# Minibinder mutations against an Aha1-like domain

The target was the Activator of Hsp90 ATPase homologue 1/2-like C-terminal domain-containing protein from Micrococcales.

Target sequence: MTTNETRDITITRILNAPVQTLWNLWTDPAAVTQWWGPEDYTSPSARIDLREGGAYLFAMQAPAEQGGLVSYTGGSYAKIAPMERLEFTQNLTDAEGVLLPEEALPEGFSQNVYTIVEFRDVNGLTELTITEKGWTRSLMSVFSYAGMHQSLDKVAALLDQVRAA

Starting minibinder: LSESSERFLELVRRFLIKAGVPPETIAHQMKMLIRALERDEDGDSVSMEDLFSEEELEEQYDRYYQ

Structure prediction before any mutation:
Amino acid sequence: MTTNETRDITITRILNAPVQTLWNLWTDPAAVTQWWGPEDYTSPSARIDLREGGAYLFAMQAPAEQGGLVSYTGGSYAKIAPMERLEFTQNLTDAEGVLLPEEALPEGFSQNVYTIVEFRDVNGLTELTITEKGWTRSLMSVFSYAGMHQSLDKVAALLDQVRAA
Amino acid sequence: LSESSERFLELVRRFLIKAGVPPETIAHQMKMLIRALERDEDGDSVSMEDLFSEEELEEQYDRYYQ
């Protein structure tokens, strides 16, 4: 049996803020740098050209005890429905947004992952659904899933800090 | 954590060790997976084992290490 089949990854969260706030967290580069990356990662930079066909490029940096490596994720927007939906591709790239060649990718890493982010109002809060389509079935897909949850934990923590302040 | 989640974590840990991943990196990656597994117990998301089963992990391990 081959294990080269793909699977979609879907995460849904109810987040304690209005849709406009969540939309800004995904569409304002300064906001993206506050949460992009797993728990102990930081985000040194983000660029967004928010239009259909526009490019984005997000950086995350591993903690020093893991070597401090900076990684880039980039792609282009395919659909933008303000405060409702973003559709875009995700790729591992270099610092200029050029796709890394296959031999430079971690084993099992999927390129050109089509990603859908949906923002739905639920009584003044946001139901956020993220779908990443077509991940190669691999240990890397498990780490991507876990990393997405950790990024969303950072988003949730930011929202709690703002509300408490 | 469930018994199957703990077995999955042990298989992942062994895979990372055999791959030569530094111990500090293993510790961080295992912490990441544990938190994700604890979240999956709420039942609103696809479990990590549904994304990549123990059988598939063992197959990748065999391919990778011959």

All structures and all changes in binding described here were computed, and none was measured.

## The target helix around V142 and F143

The first design introduced F15→Y + E24→A + A36→T + L51→I into the starting sequence and was superior by the score. The starting binder had no reliable placement on the target, so there were no earlier contacts to compare. In the new model, I51 nestled among target I9, S141, V142 and Y145, a largely nonpolar site suited to a branched hydrocarbon. T36 lay against target Y145 and A146, Y15 rested on target L139, and A24 only grazed target E65. This design became the template, the best so far and the basis for further mutations.

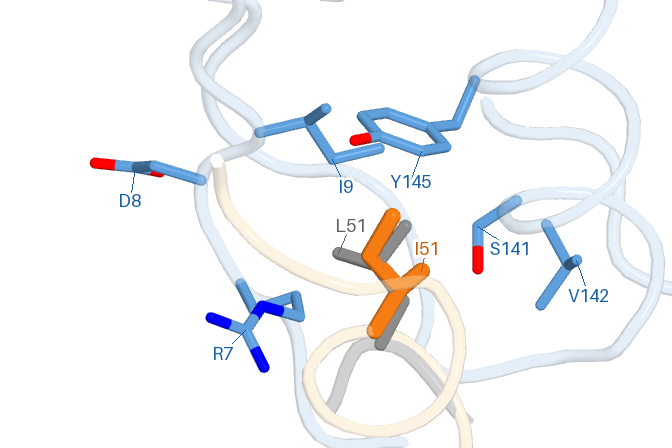
Binder L51→I with target R7, D8, I9, S141, V142 and Y145, showing the old side chain in gray, the new one in orange and target residues in blue. Here and below, any dashes link polar atoms that lie close in one sampled model; the text follows the consensus of the predictions, so the two can differ.

L33→D + M48→Y was predicted to be deleterious. In the template, L33 covered target F143, and M48 lay on target V142 and Y145; the mutant could not be placed with confidence. A carboxylate against a phenyl ring is costly to strip of water, and tyrosine is bulkier and stiffer than methionine, so either could have been responsible. Neither was kept.

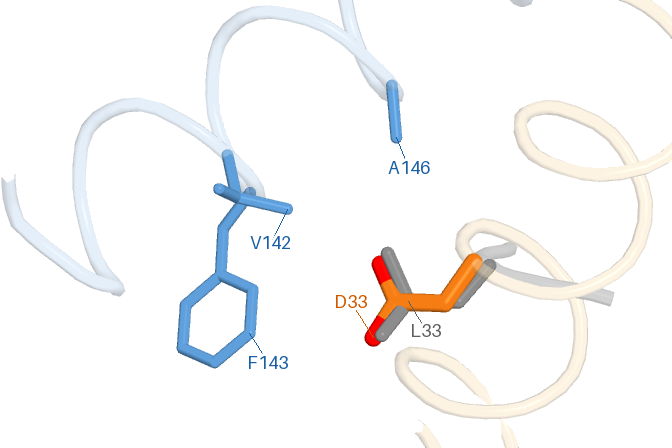
Binder L33→D with target V142, F143 and A146.

With L33→E + T36→V, the design was inferior by the score, and its binding mode was again uncertain. Glutamate put a charge where leucine had met target F143, while valine removed the hydroxyl from the threonine beside target Y145 and A146. Suspicion fell on the charge, since valine preserves threonine's shape, but the two were not tested apart. The template stood.

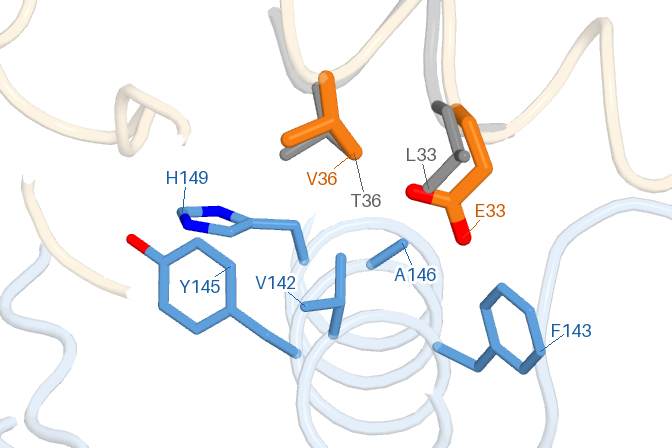
Binder T36→V + L33→E with target V142, F143, Y145, A146 and H149.

The pair M48→L + Y64→K was predicted to be beneficial. L48 retained methionine's contacts with target V142 and Y145, suggesting that an aliphatic side chain of about this size suited the site. Y64 had hardly reached target E107, whereas K64 lay alongside it and formed a salt bridge. That charge pair was a plausible source of the gain, though leucine may have shared in it. Both mutations entered the template.

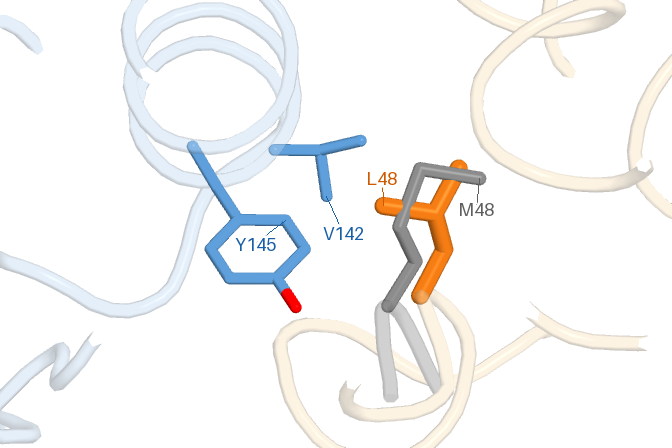
Binder M48→L with target V142 and Y145.

## Around target R137, L139 and Q66

Next came E56→Y + E59→D, which proved inferior by the score and left no dependable model of the complex. E56 had formed a salt bridge with target R137, something a neutral tyrosine cannot do, while E59 had only brushed target M1. Loss of the charge pair seemed the likelier cause, and the template was retained.

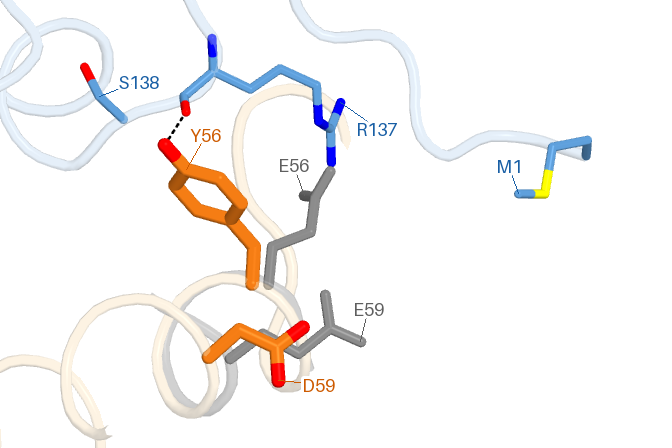
Binder E56→Y + E59→D with target M1, R137 and S138.

V12→I + L16→F, both in the first helix, was predicted to be deleterious. V12 had touched target L139 and L16 had touched target F143, but the mutant had no well-defined position on the target. Both replacements were hydrophobic and larger, so crowding, at the interface or within the binder, was a possible explanation. They were dropped.

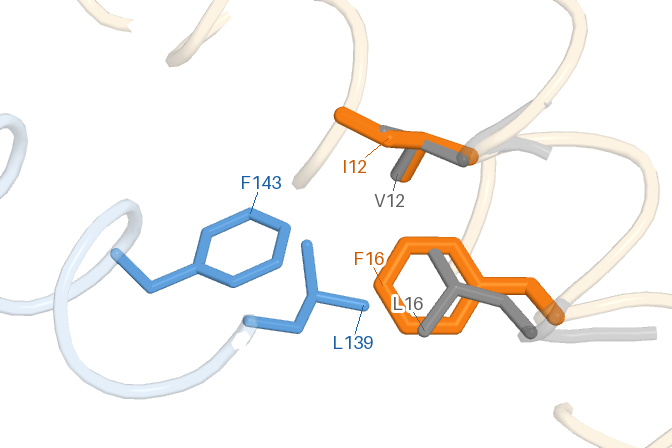
Binder V12→I + L16→F with target L139 and F143.

The combination H28→N + R35→E + L57→I + E59→D was predicted to be neutral. N28 stayed against target Q66 but lost histidine's hydrogen bond to it. E35 gave up arginine's salt bridge with target E39 and sat near that like charge, while gaining a hydrogen bond to target Q150. I57 made fuller contact with target L139 than leucine had, and D59 lost a marginal touch on target M1. Gains and losses may have cancelled, and the template did not change.

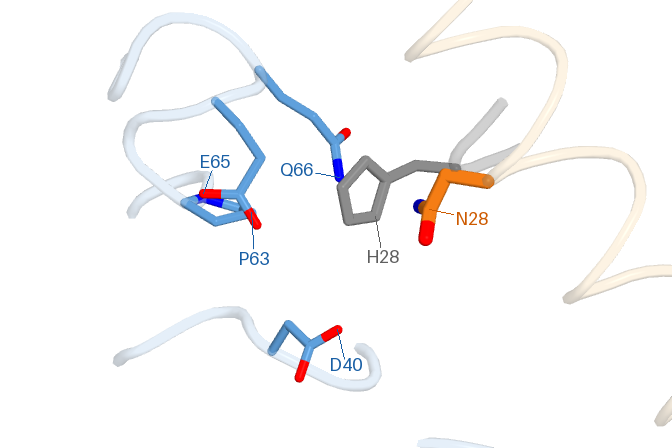
Binder H28→N with target D40, P63, E65 and Q66.

The design carrying Y15→R + D50→S was inferior by the score. Y15 had both rested on target L139 and hydrogen-bonded to target E107; arginine kept only the first contact, despite a charge complementary to E107. D50 had made a backbone hydrogen bond with target R7, whereas S50 merely skimmed target R7 and R137. The K64 salt bridge and the packing of H28 on target Q66 also disappeared. These losses apparently outweighed new contacts from F8 and L33 to target V142, and both mutations were discarded.

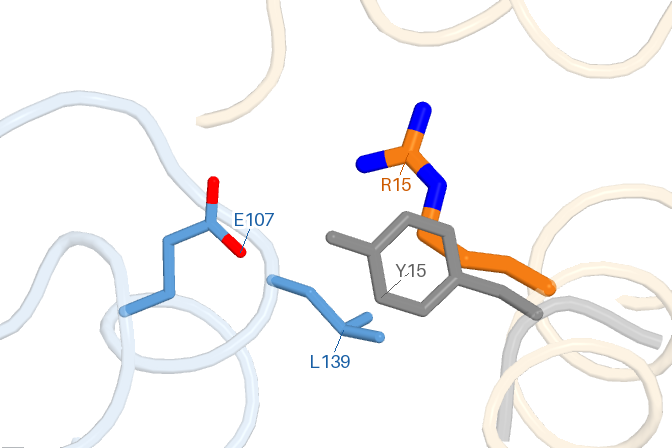
Binder Y15→R with target E107 and L139.

Together, Y15→E + S45→A + F52→I + E56→D were predicted to be deleterious. E15 held neither of tyrosine's contacts, as might be expected of an acid near target E107 and the nonpolar L139. I52 kept phenylalanine's contacts with target R137, S138 and V142 but no longer reached L139. D56 preserved the salt bridge with target R137, A45 gained contact with target Y145 and H149, and L16 picked up target L139. The losses at positions 15 and 52 were the most evident liabilities, and the template stayed.

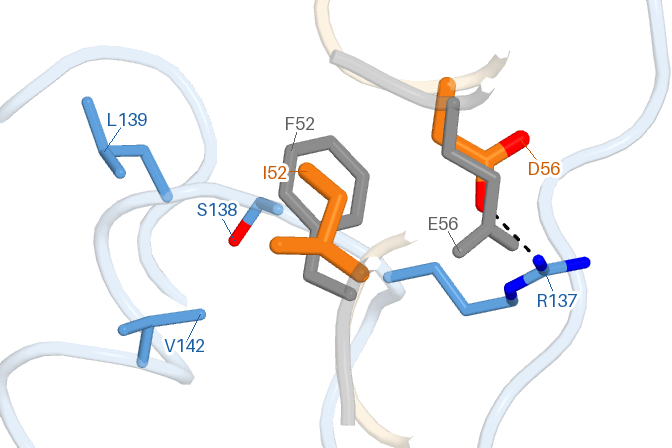
Binder F52→I + E56→D with target R137, S138, L139 and V142.

H28→S + Q29→I gave a design that was superior by the score. Serine kept the hydrogen bond to target Q66 with a much smaller side chain. Isoleucine replaced a polar amide against target F143, and V12 and M32 now met that ring too. A more complete hydrophobic enclosure of F143 could account for the gain. Both mutations were carried forward.

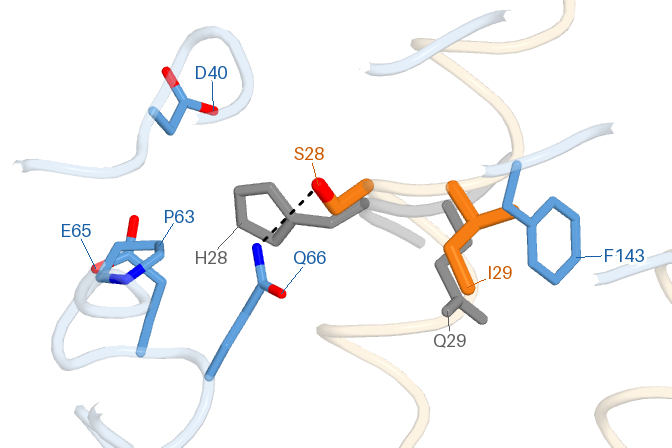
Binder H28→S + Q29→I with target D40, P63, E65, Q66 and F143.

## Target Y145 and the charged rim

S45→T + V46→T was predicted to be neutral. S45 had made glancing contact with target Y145 and H149, and T45 made equally faint contact with target T10, I11, T12 and Y145. Position 46 hydrogen-bonded to target Y145 through the backbone both before and after, an interaction that requires no particular side chain. The template was left as it was.

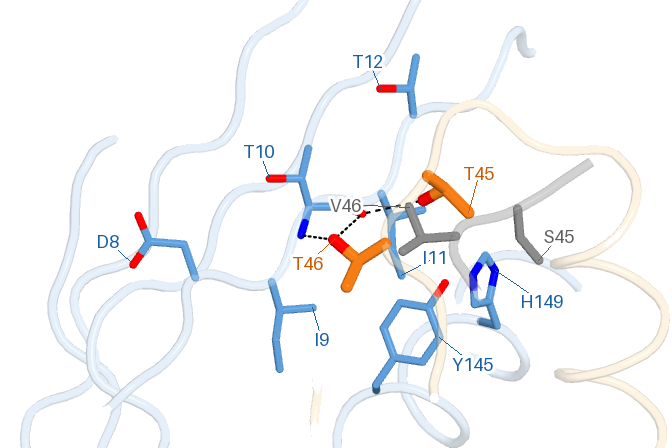
Binder V46→T + S45→T with target D8, I9, T10, I11, T12, Y145 and H149.

For F8→Y + V12→T + R35→E, the predicted effect was beneficial. Y8, like F8, lay only at the fringe of target L139 and V142, and T12 kept valine's contact with target F143 at about the same size. E35 again traded the salt bridge with target E39 for a hydrogen bond to target Q150, and sat close to the acidic target residues E39 and D153. T36 lost its contact with target A146. These contacts did not explain the improvement, but all three mutations joined the template.

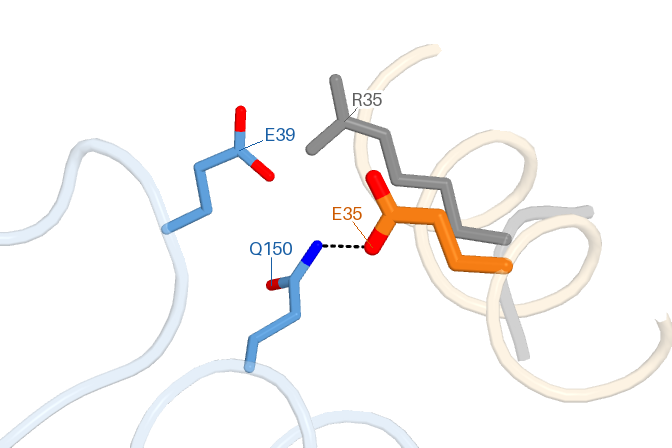
Binder R35→E with target E39 and Q150.

D40→E + F52→L was superior by the score. Binder position 40 had no persistent target contact with either acid. L52 kept the contacts with target R137, S138 and L139 and added V142, which phenylalanine did not reach in this template. Y61 also settled onto target L139 and hydrogen-bonded to its backbone. Leucine's shape may have suited this site better than a flat ring or the earlier isoleucine, although none was tested alone. The pair was adopted.

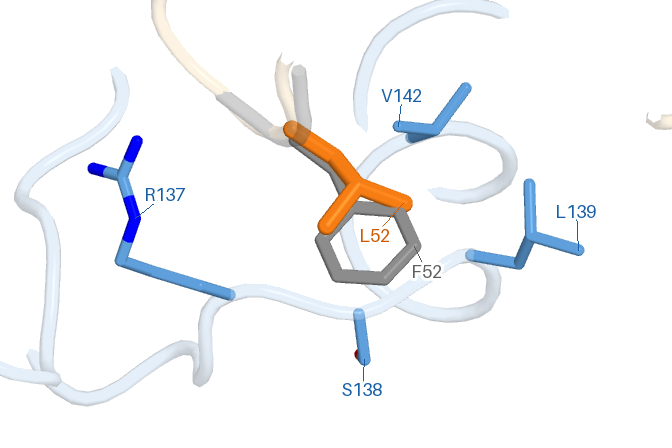
Binder F52→L with target R137, S138, L139 and V142.

## Helix 2 and the loop at binder position 52

M32→Q + L33→E was predicted to be strongly deleterious. M32 had spanned target F143, A146 and Q150, with L33 beside it on F143, and the mutant lost any convincing binding mode. Placing an amide and an acid on this nonpolar patch probably undermined its burial, consistent with the earlier designs that had an acid at position 33. The template was kept.

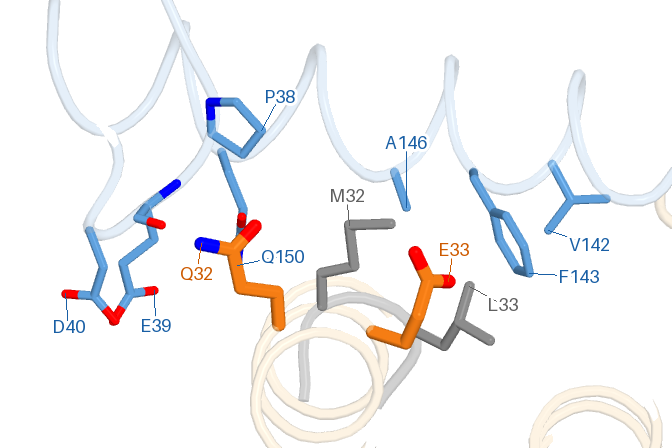
Binder M32→Q + L33→E, with the variant superimposed on the template's pose, beside target P38, E39, D40, V142, F143, A146 and Q150.

With R39→S + L52→H, the design was far inferior by the score and could not be positioned reliably. Although it lay near the like charge of target R13, binder R39 had formed a salt bridge with target D153 and had both packed against and hydrogen-bonded to target H149. Serine is too short and uncharged to do all this. Histidine, meanwhile, put a polar ring where L52 had met target L139 and V142. Either could have been costly, and neither was retained.

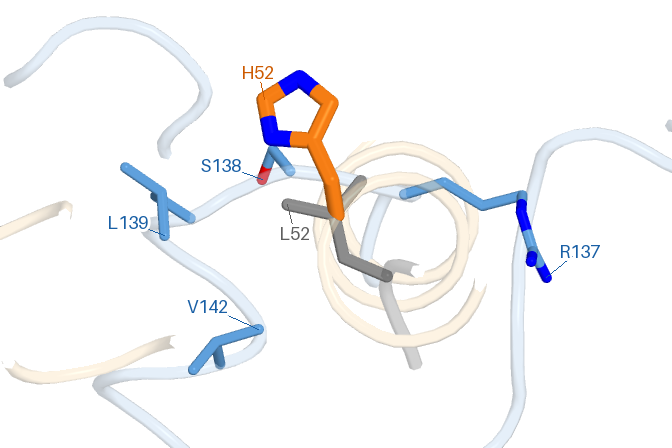
Binder L52→H, with the variant overlaid on the template's pose, beside target R137, S138, L139 and V142.

The prediction for Y15→L + L33→A + E35→R was strongly deleterious. L15 stayed on target L139 but could not hydrogen-bond to target E107. A33 no longer reached target F143, and L16 shifted from F143 to L139. R35 regained the salt bridge with target E39 at the expense of the bond to target Q150, while K31 switched from target E39 to D40. M32 gained target P38, and T36 lost target Y145. Uncovering F143 may have mattered more than the improved charge pairing at position 35. The template remained in place.

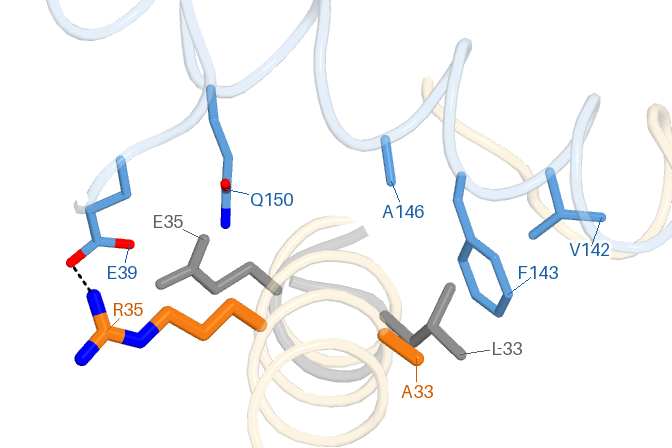
Binder E35→R + L33→A with target E39, V142, F143, A146 and Q150.

K31→R + D42→A + G43→A + S47→V was predicted to be beneficial. R31 paired with target D40, where lysine had paired with target E39. V47 lay against target Y145, with which serine had made no lasting contact. Positions 42 and 43 stayed off the target, though alanine may have steadied the helix there. T36 regained target A146, binder E40 hydrogen-bonded to target Y145, and Q60 bonded to the backbone of target R137. In exchange, V46 lost its hydrogen bond to target Y145, L48 its packing on that ring, and Y61 its bond to target L139. The gain could not be assigned to one mutation, and all four were kept.

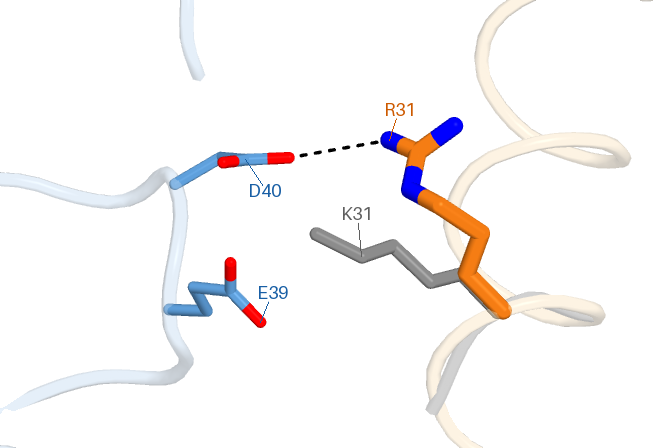
Binder K31→R with target E39 and D40.

## The resulting complex

This last design was the best overall, far superior to the start by the score and with a confidently predicted interface.

Final minibinder: LSESSERYLELTRRYLIKAGVPPATIASIMRMLIETLEREEAADSVVLEDILSEEELEEQYDRKYQ

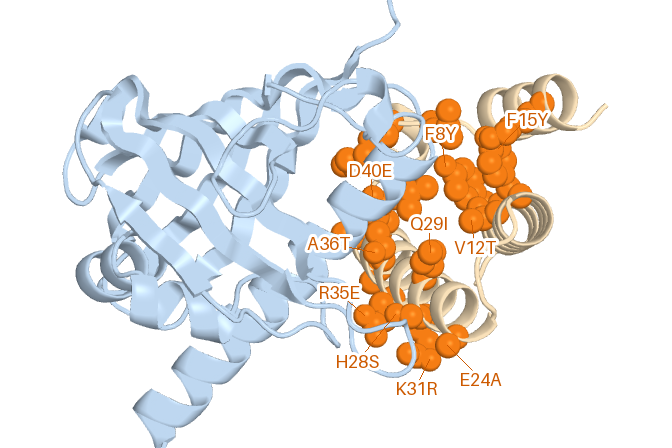
The whole final complex, with the target in pale blue, the binder in pale orange and side chains that differ from the start as orange spheres.

## What the target wants from a binder

The predictions favored nonpolar cover for the target helix bearing L139, V142, F143, Y145 and A146, although mutations always came in groups and each single preference is an inference. Binder L16, I29, M32 and L33 surrounded F143, helped by the compact T12. T36, V47 and I51 met Y145, while L48, I51 and L52 covered V142. Y15, L52 and L57 lay on L139. Medium-sized aliphatic side chains suited most of these sites, with threonine accepted at 12 and 36 and tyrosine preferred at 15.

At the rim, the predictions favored basic side chains at binder positions 31, 39 and 64, facing target D40, D153 and E107, and an acid at 56, facing target R137. S28 and E35 supplied hydrogen bonds to target Q66 and Q150, the latter despite acidic neighbors, and D50 made backbone hydrogen bonds with target R7 and R137.

The changes to avoid, judging by the designs predicted to bind worse, were an acid or alanine at binder position 33, glutamine at 32, histidine or isoleucine at 52, added bulk at 12, 16 or 48, replacement of Y15, and removal of the charge at 39 or 56.